Target, an acyl-CoA synthetase from Actinomycetes (possibly a single domain): MASREVEDAVYTHPDVAEVAVIGTPDDKWIEAITAVVVLREDAAGVTPDGLIAHVKERIAPFKVPKQVVFVDELPRNQSGKLLKRELRATL

Starting antibody Fv: VH: QVQLVQSGAEVKKPGASVKLSCKASGYKKHFLKIHWVRQAPGQSLEWLGWIFFPIDKTQYSQKFQDRVTITRDTSARTSYMELSSLRSGDTAVYFCARDNPENLTGIFAYWGKGTLVTVSS VL: DIQMTQSPDSLAVSLGERATINCKSSQSLYDDEYDLNYLAWYQQKPGQPPKVLIYWASNRASGVPDRFSASGSGTDFTLTISSLQAADVAVYYCHQFLSVQLTFGQGTKVEIK

Predicted starting complex, target first:
């Protein structure tokens, strides 16, 4: 799964608490790859470009997110399932 | 916790514009999405649009898109809604609201108190 | 746009009796990817903003009393107050959030008979 592979690369950053990747080839809506990231509370100095640079060192260039967006929480249903539909609708 | 503090009541004449504000207080890191919703006296709720602060992206109600502009000031943690070409039918209480990502976007878990806008000649 | 129609427009119910409010959408609100219906119910008392009662058609929000329940799927949804209390006098709205164009029902006013 392309989105999981990108998510795994983002997760290697020590300040990342949660991530959801949209816009990958296995997505219903193929746009620019976007990583939506929740940072750890003690994170400092992390920028979207810095995180893109981090990921660029770890996966194939065409899989690197074009955009990183920081949010406080990811949209989930009551069972904890990530609602990527909401991310696609907002981004 | 998140609180939504709205600007005070406005009285306007037909043809004028109004710009309302909604400040999200108690929030320290990142804003999510702020909706604007209005309610005319004795009427139902009408969604006007939303703004997503991180990327300054907006979505507007088709009914209002020609007259509504929603903006943000990230440093002030404030959304603004401007409605132009006012008419008596625009008399309403204007709310800002925030969805709760844990439960879902589009469900308005947090509401401001609302701002009354009165349009009279 | 998805039109939301509530019935009745107003409802008078004796204290302790059941109140039932119906909501019909012009299109299905069911998303089979997530097995969810994109329907919420709000309560609004005079001079106050709305308060969410039910989300996902049937899930009671935190702090909402057990006498409130909801069911339905697709285009037909129901909110039930099993034993009406004085605090339940309010206007109730259904709300769809499947479409990018968010819409509300016209409201149902609940009063004590």
């Amino acid at each position: 799964m392309a989105s999981r592979e990108v998510e795994d690369a983002v997760y290697t950053h020590p300040d990342v608490a949660e991530v959801a990747v949209i816009g990958t080839p296995d997505d219903k809506w193929i746009e620019a790859i976007t990583a939506v990231v929740v940072l750890r509370e003690d994170a400092a100095g992390v920028t979207p470009d810095g995180l893109i640079a981090h990921v660029k060192e770890r996966i194939a260039p065409f899989k690197v997110p074009k955009q990183v967006v920081f949010v406080d929480e990811l949209p989930r249903n009551q069972s904890g399932k990530l609602l990527k539909r909401e991310l696609r609708a907002t981004l | 916790q998140v609180q939504l503090v709205q600007s005070g009541a406005e009285v306007k004449k037909p043809g004028a514009s109004v710009k309302l504000s909604c400040k999200a207080s108690g929030y320290k890191k990142h804003f999510l999405k702020i909706h604007w919703v209005r309610q005319a006296p004795g009427q139902s709720l009408e969604w006007l649009g939303w703004i997503f602060f991180p990327i300054d992206k907006t979505q507007y109600s088709q009914k209002f898109q020609d007259r509504v502009t929603i903006t943000r000031d990230t440093s002030a943690r404030t959304s603004y809604m401007e409605l132009s070409s006012l008419r008596s039918g625009d008399t309403a209480v204007y709310f800002c609201a925030r969805d709760n990502p844990e439960n879902l976007t589009g469900i308005f878990a947090y509401w401001g108190k609302g701002t009354l806008v009165t349009v009279s000649s | 746009d998805i039109q939301m129609t509530q019935s009745p427009d107003s409802l008078a119910v004796s204290l302790g009796e059941r109140a039932t409010i119906n909501c019909k959408s012009s299109q299905s609100l069911y998303d089979d990817e997530y097995d969810l219906n994109y329907l919420a119910w709000y309560q609004q008392k005079p001079g106050q903003p709305p308060k969410v009662l039910i989300y996902w058609a049937s899930n009671r929000a935190s702090g909402v009393p057990d006498r409130f329940s909801a069911s339905g799927s697709g285009t037909d949804f129901t909110l039930t107050i099993s034993s009406l209390q004085a605090a339940d006098v309010a206007v109730y709205y259904c709300h769809q959030f499947l479409s990018v164009q968010l819409t509300f029902g016209q409201g149902t006013k609940v009063e004590i008979k």

The site spans strand residues Q67, V69 and F70, neighboring L39, the loop from V71 to L83, the helix from K84 to T90, and terminal L91. Binder residues carry H: or L: for the heavy or light chain, target residues have no prefix, and numbering is sequential along each chain. All structures and binding effects here are computed predictions, not measurements. Each variant is compared with the parent sequence, the best design so far.

The first variant is H:K29H/L:Y34E/L:L36W. L:Y34 lies against K81, L83 and R85 and hydrogen-bonds to the K84 and R85 backbone, while H:K29 grazes D72 and L:L36 grazes N77 and L83. The changes are expected to reduce affinity sharply. No reliable binding mode emerges, plausibly because glutamate cannot replace both the tyrosine's ring and its hydrogen-bond donor.

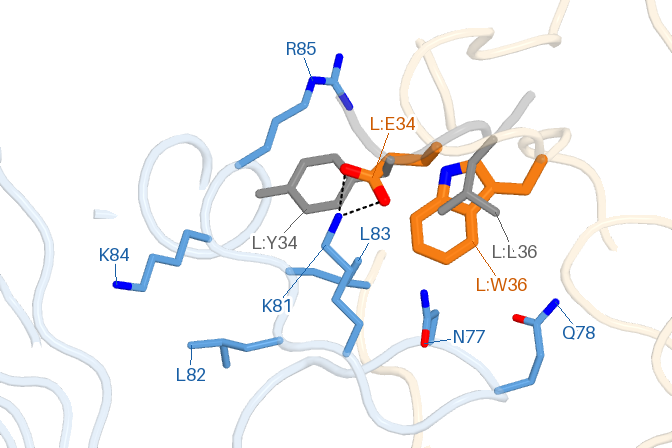
L:Y34E/L:L36W near N77 and K81 to R85, with old side chains gray, new ones orange and target residues blue. Each close-up shows one of several predicted models, with close polar atoms joined by dashes; only those that persist from model to model count as bonds in the text.

H:H30L/H:F52I/H:T105V replaces a histidine contacting F70, V71 and D72, a phenylalanine resting on V69, T90 and L91, and a threonine against E86. A large loss of affinity is expected. The complex is too uncertain to read, though isoleucine may cover the nonpolar patch less well than a ring.

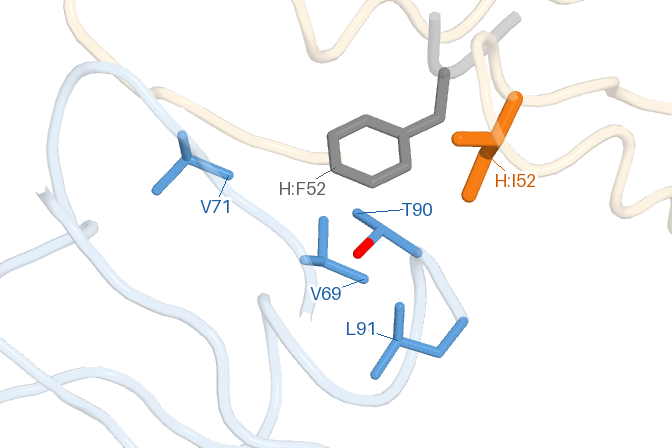
H:F52I beside V69, V71, T90 and L91.

In H:I55Y/H:L104Q/L:Y55L/L:N59L, the original H:I55 touches V69 and L91, H:L104 has no lasting contact, and both light-chain residues hydrogen-bond to Q78. Expected affinity falls steeply, and the placement becomes unreliable. Leucines cannot make those bonds to Q78, but any of the changes could be responsible.

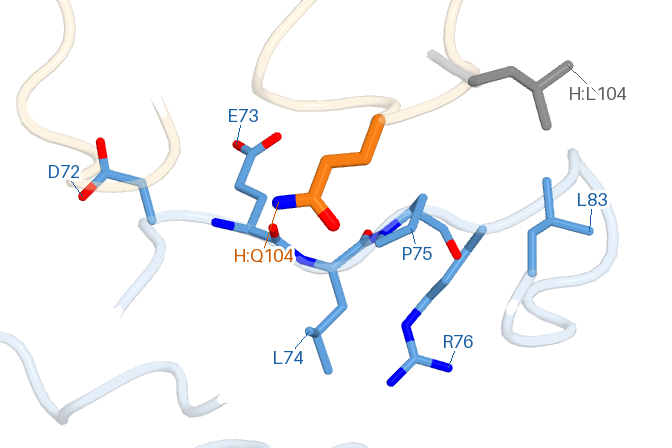
H:L104Q near D72 to R76 and L83, with the designs superimposed.

H:H30F/H:L32K/H:I55L/L:N59S alters the contacts of H:H30 with F70 to D72, H:L32 with V71, H:I55 with V69 and L91, and L:N59 with Q78. Affinity is expected to stay about the same. H:F30 reaches L39 and keeps the backbone bond to D72, but the histidine's other bond is gone, H:K32 and L:S59 only brush the target, and H:E102 leaves E73. Gains and losses may cancel.

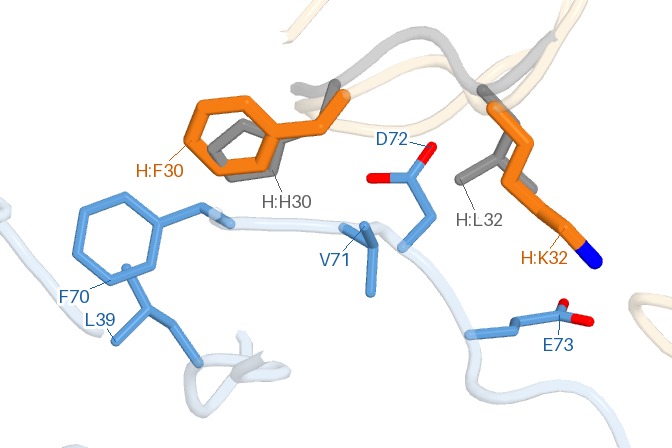
H:H30F/H:L32K beside L39 and F70 to E73.

H:I55L alone reshapes the side chain lying on V69 and L91. It is expected to leave affinity essentially unchanged. Leucine keeps V69 and trades L91 for Q67, apparently an even exchange.

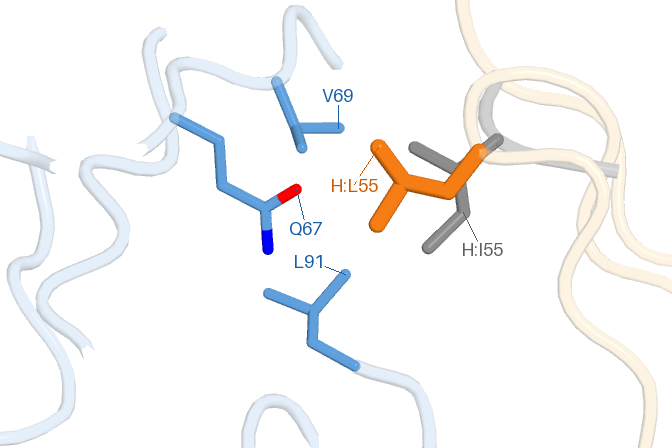
H:I55L with Q67, V69 and L91.

H:T105I changes the CDR-H3 threonine against E86. Little effect on affinity is expected. Isoleucine still touches E86, which gains a salt bridge with H:K33 but also sits close to acidic H:D99, so attraction and repulsion may balance.

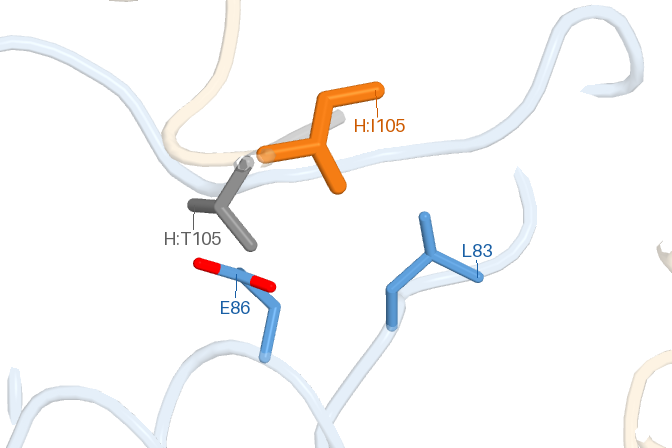
H:T105I near L83 and E86.

H:F52W/H:P54L/H:P101M enlarges the ring on V69, T90 and L91 and replaces two prolines, H:P54 skimming V69 and F70 and H:P101 skimming E73. This is expected to reduce affinity greatly. No dependable complex is found; tryptophan may crowd the patch, or the loops may need the prolines' rigidity.

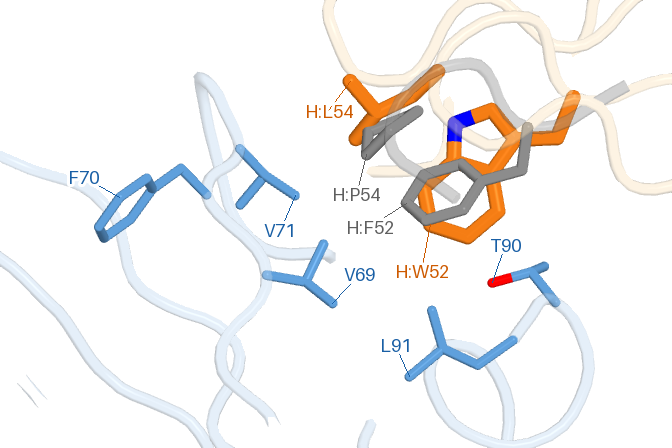
H:F52W/H:P54L beside V69 to V71, T90 and L91.

Next comes H:L32I/H:K57Y/H:T105S/L:Y55M. The old residues touch V71, L91, E86 and Q78, respectively, with H:K57 hydrogen-bonding to the L91 backbone. Expected affinity is much lower. The antibody has no clear placement, and losing the bonds to L91 and Q78 is one possible cause.

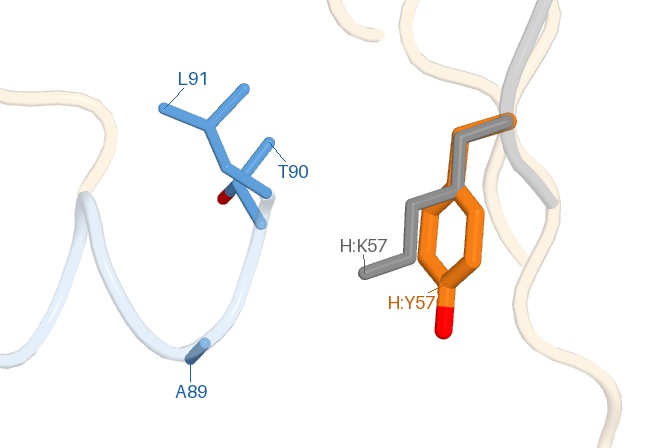
H:K57Y near A89, T90 and L91, with the designs superimposed.

H:L32V/H:F52W/H:N103A/L:L36F changes the residues on V71 and on the V69, T90 and L91 patch, along with H:N103, which grazes R76, and L:L36, which grazes N77 and L83. A major drop in affinity is expected, with no trustworthy structure. The recurrence of H:F52W makes it a suspect without isolating it.

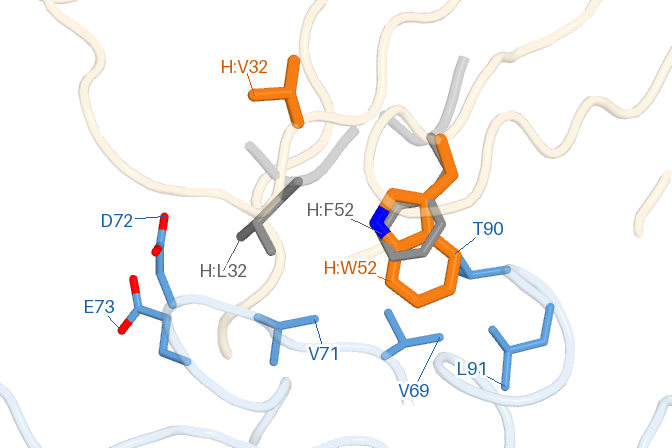
H:F52W/H:L32V near V69, V71 to E73, T90 and L91.

H:Y27L replaces a CDR-H1 tyrosine with no persistent target contact. Affinity is expected to hold steady. Leucine also stays clear of the target, which probably explains the tolerance, and a new contact between L:L36 and N77 brings no evident benefit.

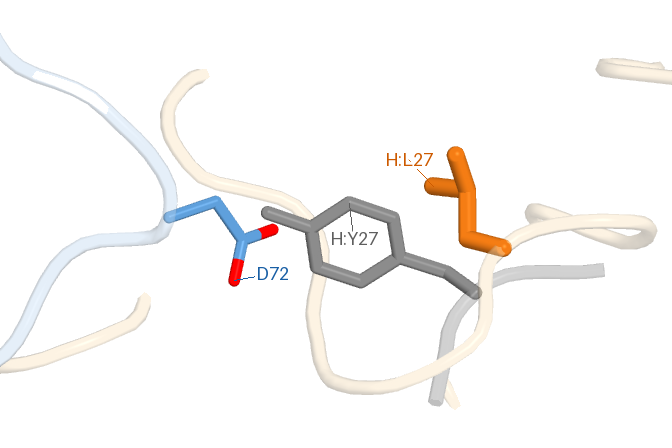
H:Y27L in the vicinity of D72.

H:P54H/H:K57Q/L:D31G/L:Y34I replaces the proline near V69 and F70, the lysine on L91, the aspartate salt-bridged to R85, and the tyrosine along K81 to R85. Together these are expected to reduce affinity severely. The binding mode is unresolved, perhaps because polar anchors are disturbed on both chains at once.

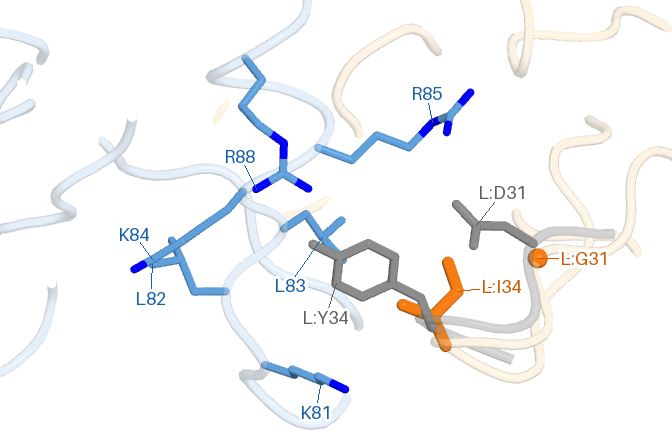
L:Y34I/L:D31G beside K81 to R85 and R88, with the designs superimposed.

In H:K57Y/H:P101F/H:E102Y/H:T105K, the outgoing H:K57 holds L91, H:P101 and H:E102 lie at E73, and H:T105 meets E86. Far lower affinity is expected. The model settles on no clear complex, so the repeated H:K57Y cannot be separated from the bulkier CDR-H3.

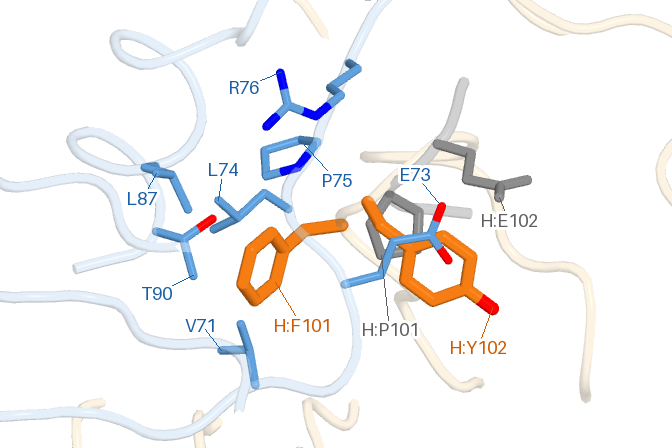
H:P101F/H:E102Y near V71, E73 to R76, L87 and T90.

H:F52L/H:T105I/L:N59D/L:L98F changes the ring on V69, T90 and L91 and the residues meeting E86, Q78 and R85, in that order. The variant is expected to lose much of its affinity, and its placement is uncertain. H:T105I is neutral alone, which points toward the other changes or their combination.

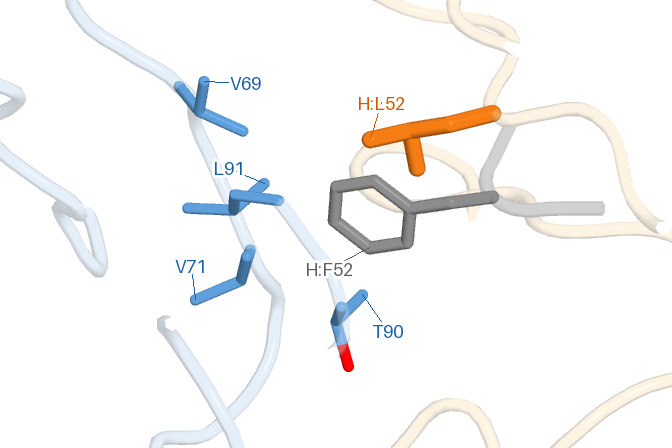
H:F52L with V69, V71, T90 and L91.

H:K28T/H:H30Y/H:L104F replaces the histidine on F70 to D72 and two residues without lasting contacts. It is expected to enhance affinity and becomes the parent sequence. H:F104 now lies against V71, P75, L87 and T90, H:Y30 reaches L39 while keeping the backbone bond to D72, and H:T28 brushes D72. L:L36 gains N77, and L:Y55 loses its bond to Q78. Filling the nonpolar surface between loop and helix is a likely benefit, although no change is isolated.

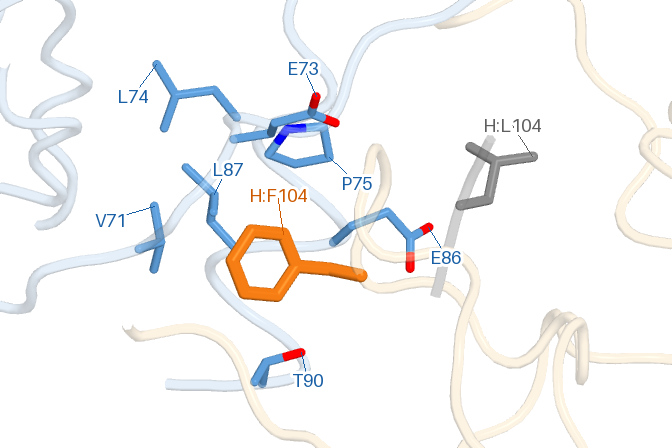
H:L104F among V71, P75, E86, L87 and T90, with the designs superimposed.

On this new parent sequence, H:K57Y alone replaces the lysine that lies along T90 and L91 and bonds to the L91 backbone. This single change is expected to reduce affinity drastically, leaving no credible binding mode. A flexible, positive side chain probably suits the end of the target chain better than a rigid, neutral ring. It could also account for the earlier losses with H:K57Y.

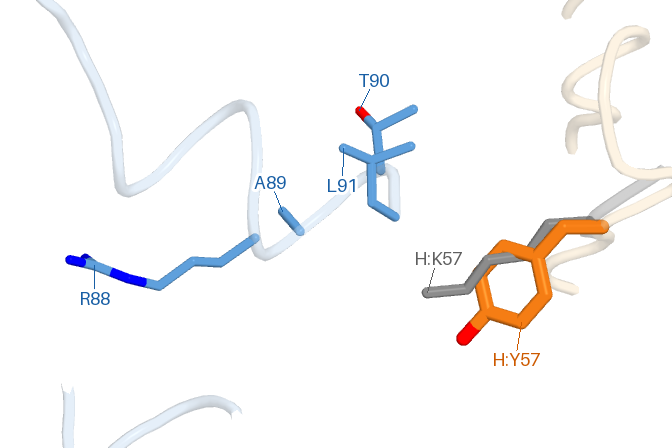
H:K57Y near R88 to L91, with the designs superimposed.

H:Y30A removes the ring lying on L39, F70, V71 and D72. Higher affinity is expected, and the change is carried forward. The antibody shifts: H:A30 keeps the backbone bond to D72, H:Y27 and H:K29 engage E73, and H:E102 moves away from that like charge. H:F52 loses V69 and H:F104 loses V71. The gain may come from better surroundings for E73, and the ring at H:30 appears dispensable in this arrangement.

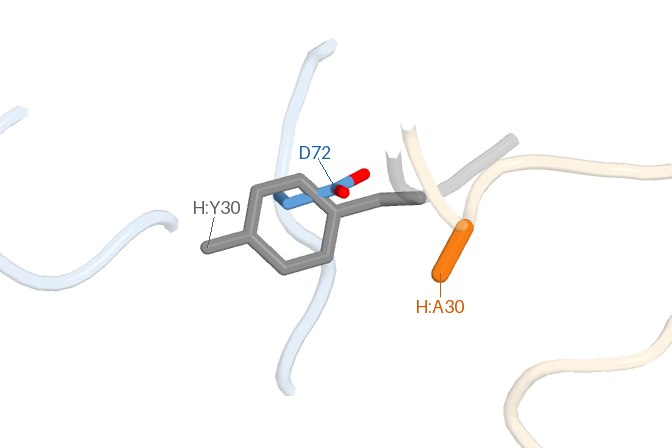
H:Y30A beside D72, with the designs superimposed.

H:A30S/H:F31Y/H:F52L/L:D31L follows. H:A30 and H:F31 bond to D72 through their backbones, H:F31 also touches V71, E73, P75 and L87, H:F52 rests on T90 and L91, and L:D31 pairs with R85. Expected affinity drops heavily, and no convincing complex remains. Losing the H:52 ring or the salt bridge would each echo earlier variants.

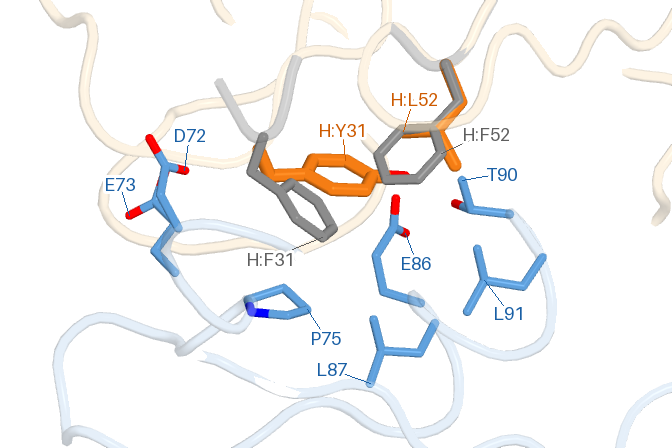
H:F31Y/H:F52L near D72, E73, P75, L87, T90 and L91, with the designs superimposed.

H:A30Y/H:F31Y/H:E102K/H:N103Q changes the same two residues at D72, plus H:E102, which grazes R76 to Q78, and H:N103, which touches N77 and bonds to the Q78 backbone. The combination is expected to enhance affinity and is kept. The antibody shifts again, with H:K29, H:Y30 and H:Y31 all bonding to D72 through their backbones, and H:Q103 bonding to D72 and touching E73. H:Y30 covers L39 to reach across F70 and V71, and H:F52 regains V69, while H:Y31 loses the old ring's packing, H:Y27 and H:K29 leave E73, and H:K102 has no stable contact. More hydrogen bonds around D72 may explain the gain, but the changes are not tested separately.

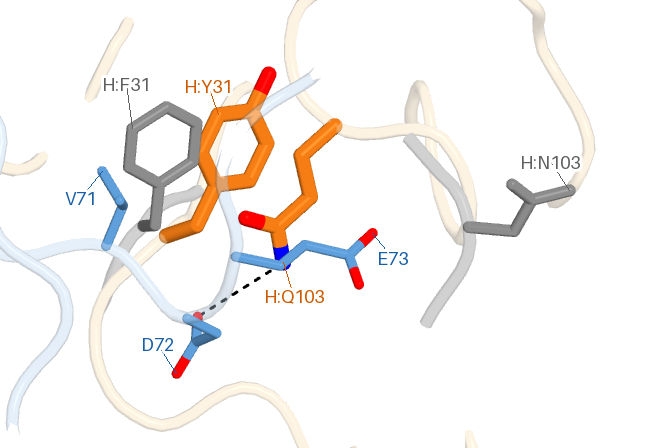
H:F31Y/H:N103Q beside V71, D72 and E73, with the designs superimposed.

This variant is the best overall, with a confidently modelled interface and far higher expected affinity than the start. It carries H:K28T/H:H30Y/H:F31Y/H:E102K/H:N103Q/H:L104F and the original light chain.

Final sequence: VH: QVQLVQSGAEVKKPGASVKLSCKASGYTKYYLKIHWVRQAPGQSLEWLGWIFFPIDKTQYSQKFQDRVTITRDTSARTSYMELSSLRSGDTAVYFCARDNPKQFTGIFAYWGKGTLVTVSS VL: DIQMTQSPDSLAVSLGERATINCKSSQSLYDDEYDLNYLAWYQQKPGQPPKVLIYWASNRASGVPDRFSASGSGTDFTLTISSLQAADVAVYYCHQFLSVQLTFGQGTKVEIK

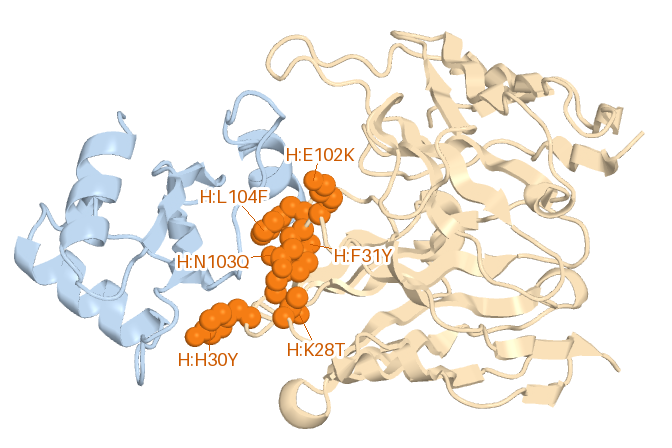
The whole final complex, with the target pale blue, the binder pale orange and side chains that differ from the start as orange spheres.

For this target, the predictions favor aromatic cover of the nonpolar surface: H:F104 on V71, P75, L87 and T90, and H:F52 on V69, T90 and L91, supported by H:W50 and aliphatic H:I55. They favor hydrogen bonds to D72 from the CDR-H1 backbone and an amide at H:103, perhaps helped by keeping acidic residues away from E73. Either tyrosine or alanine can serve at H:30, depending on its neighbors and the binding mode. The end of the target chain favors lysine at H:57, where tyrosine is the clearest change to avoid. On the light chain, the favored design keeps acidic L:D31 and the L:L98 backbone at R85, with L:Y34 along K81 to R85 and L:Y38 bonded to E86. Every variant replacing H:F52, L:D31 or L:Y34 has much lower predicted affinity, so these are best left alone, although that evidence comes only from combined changes.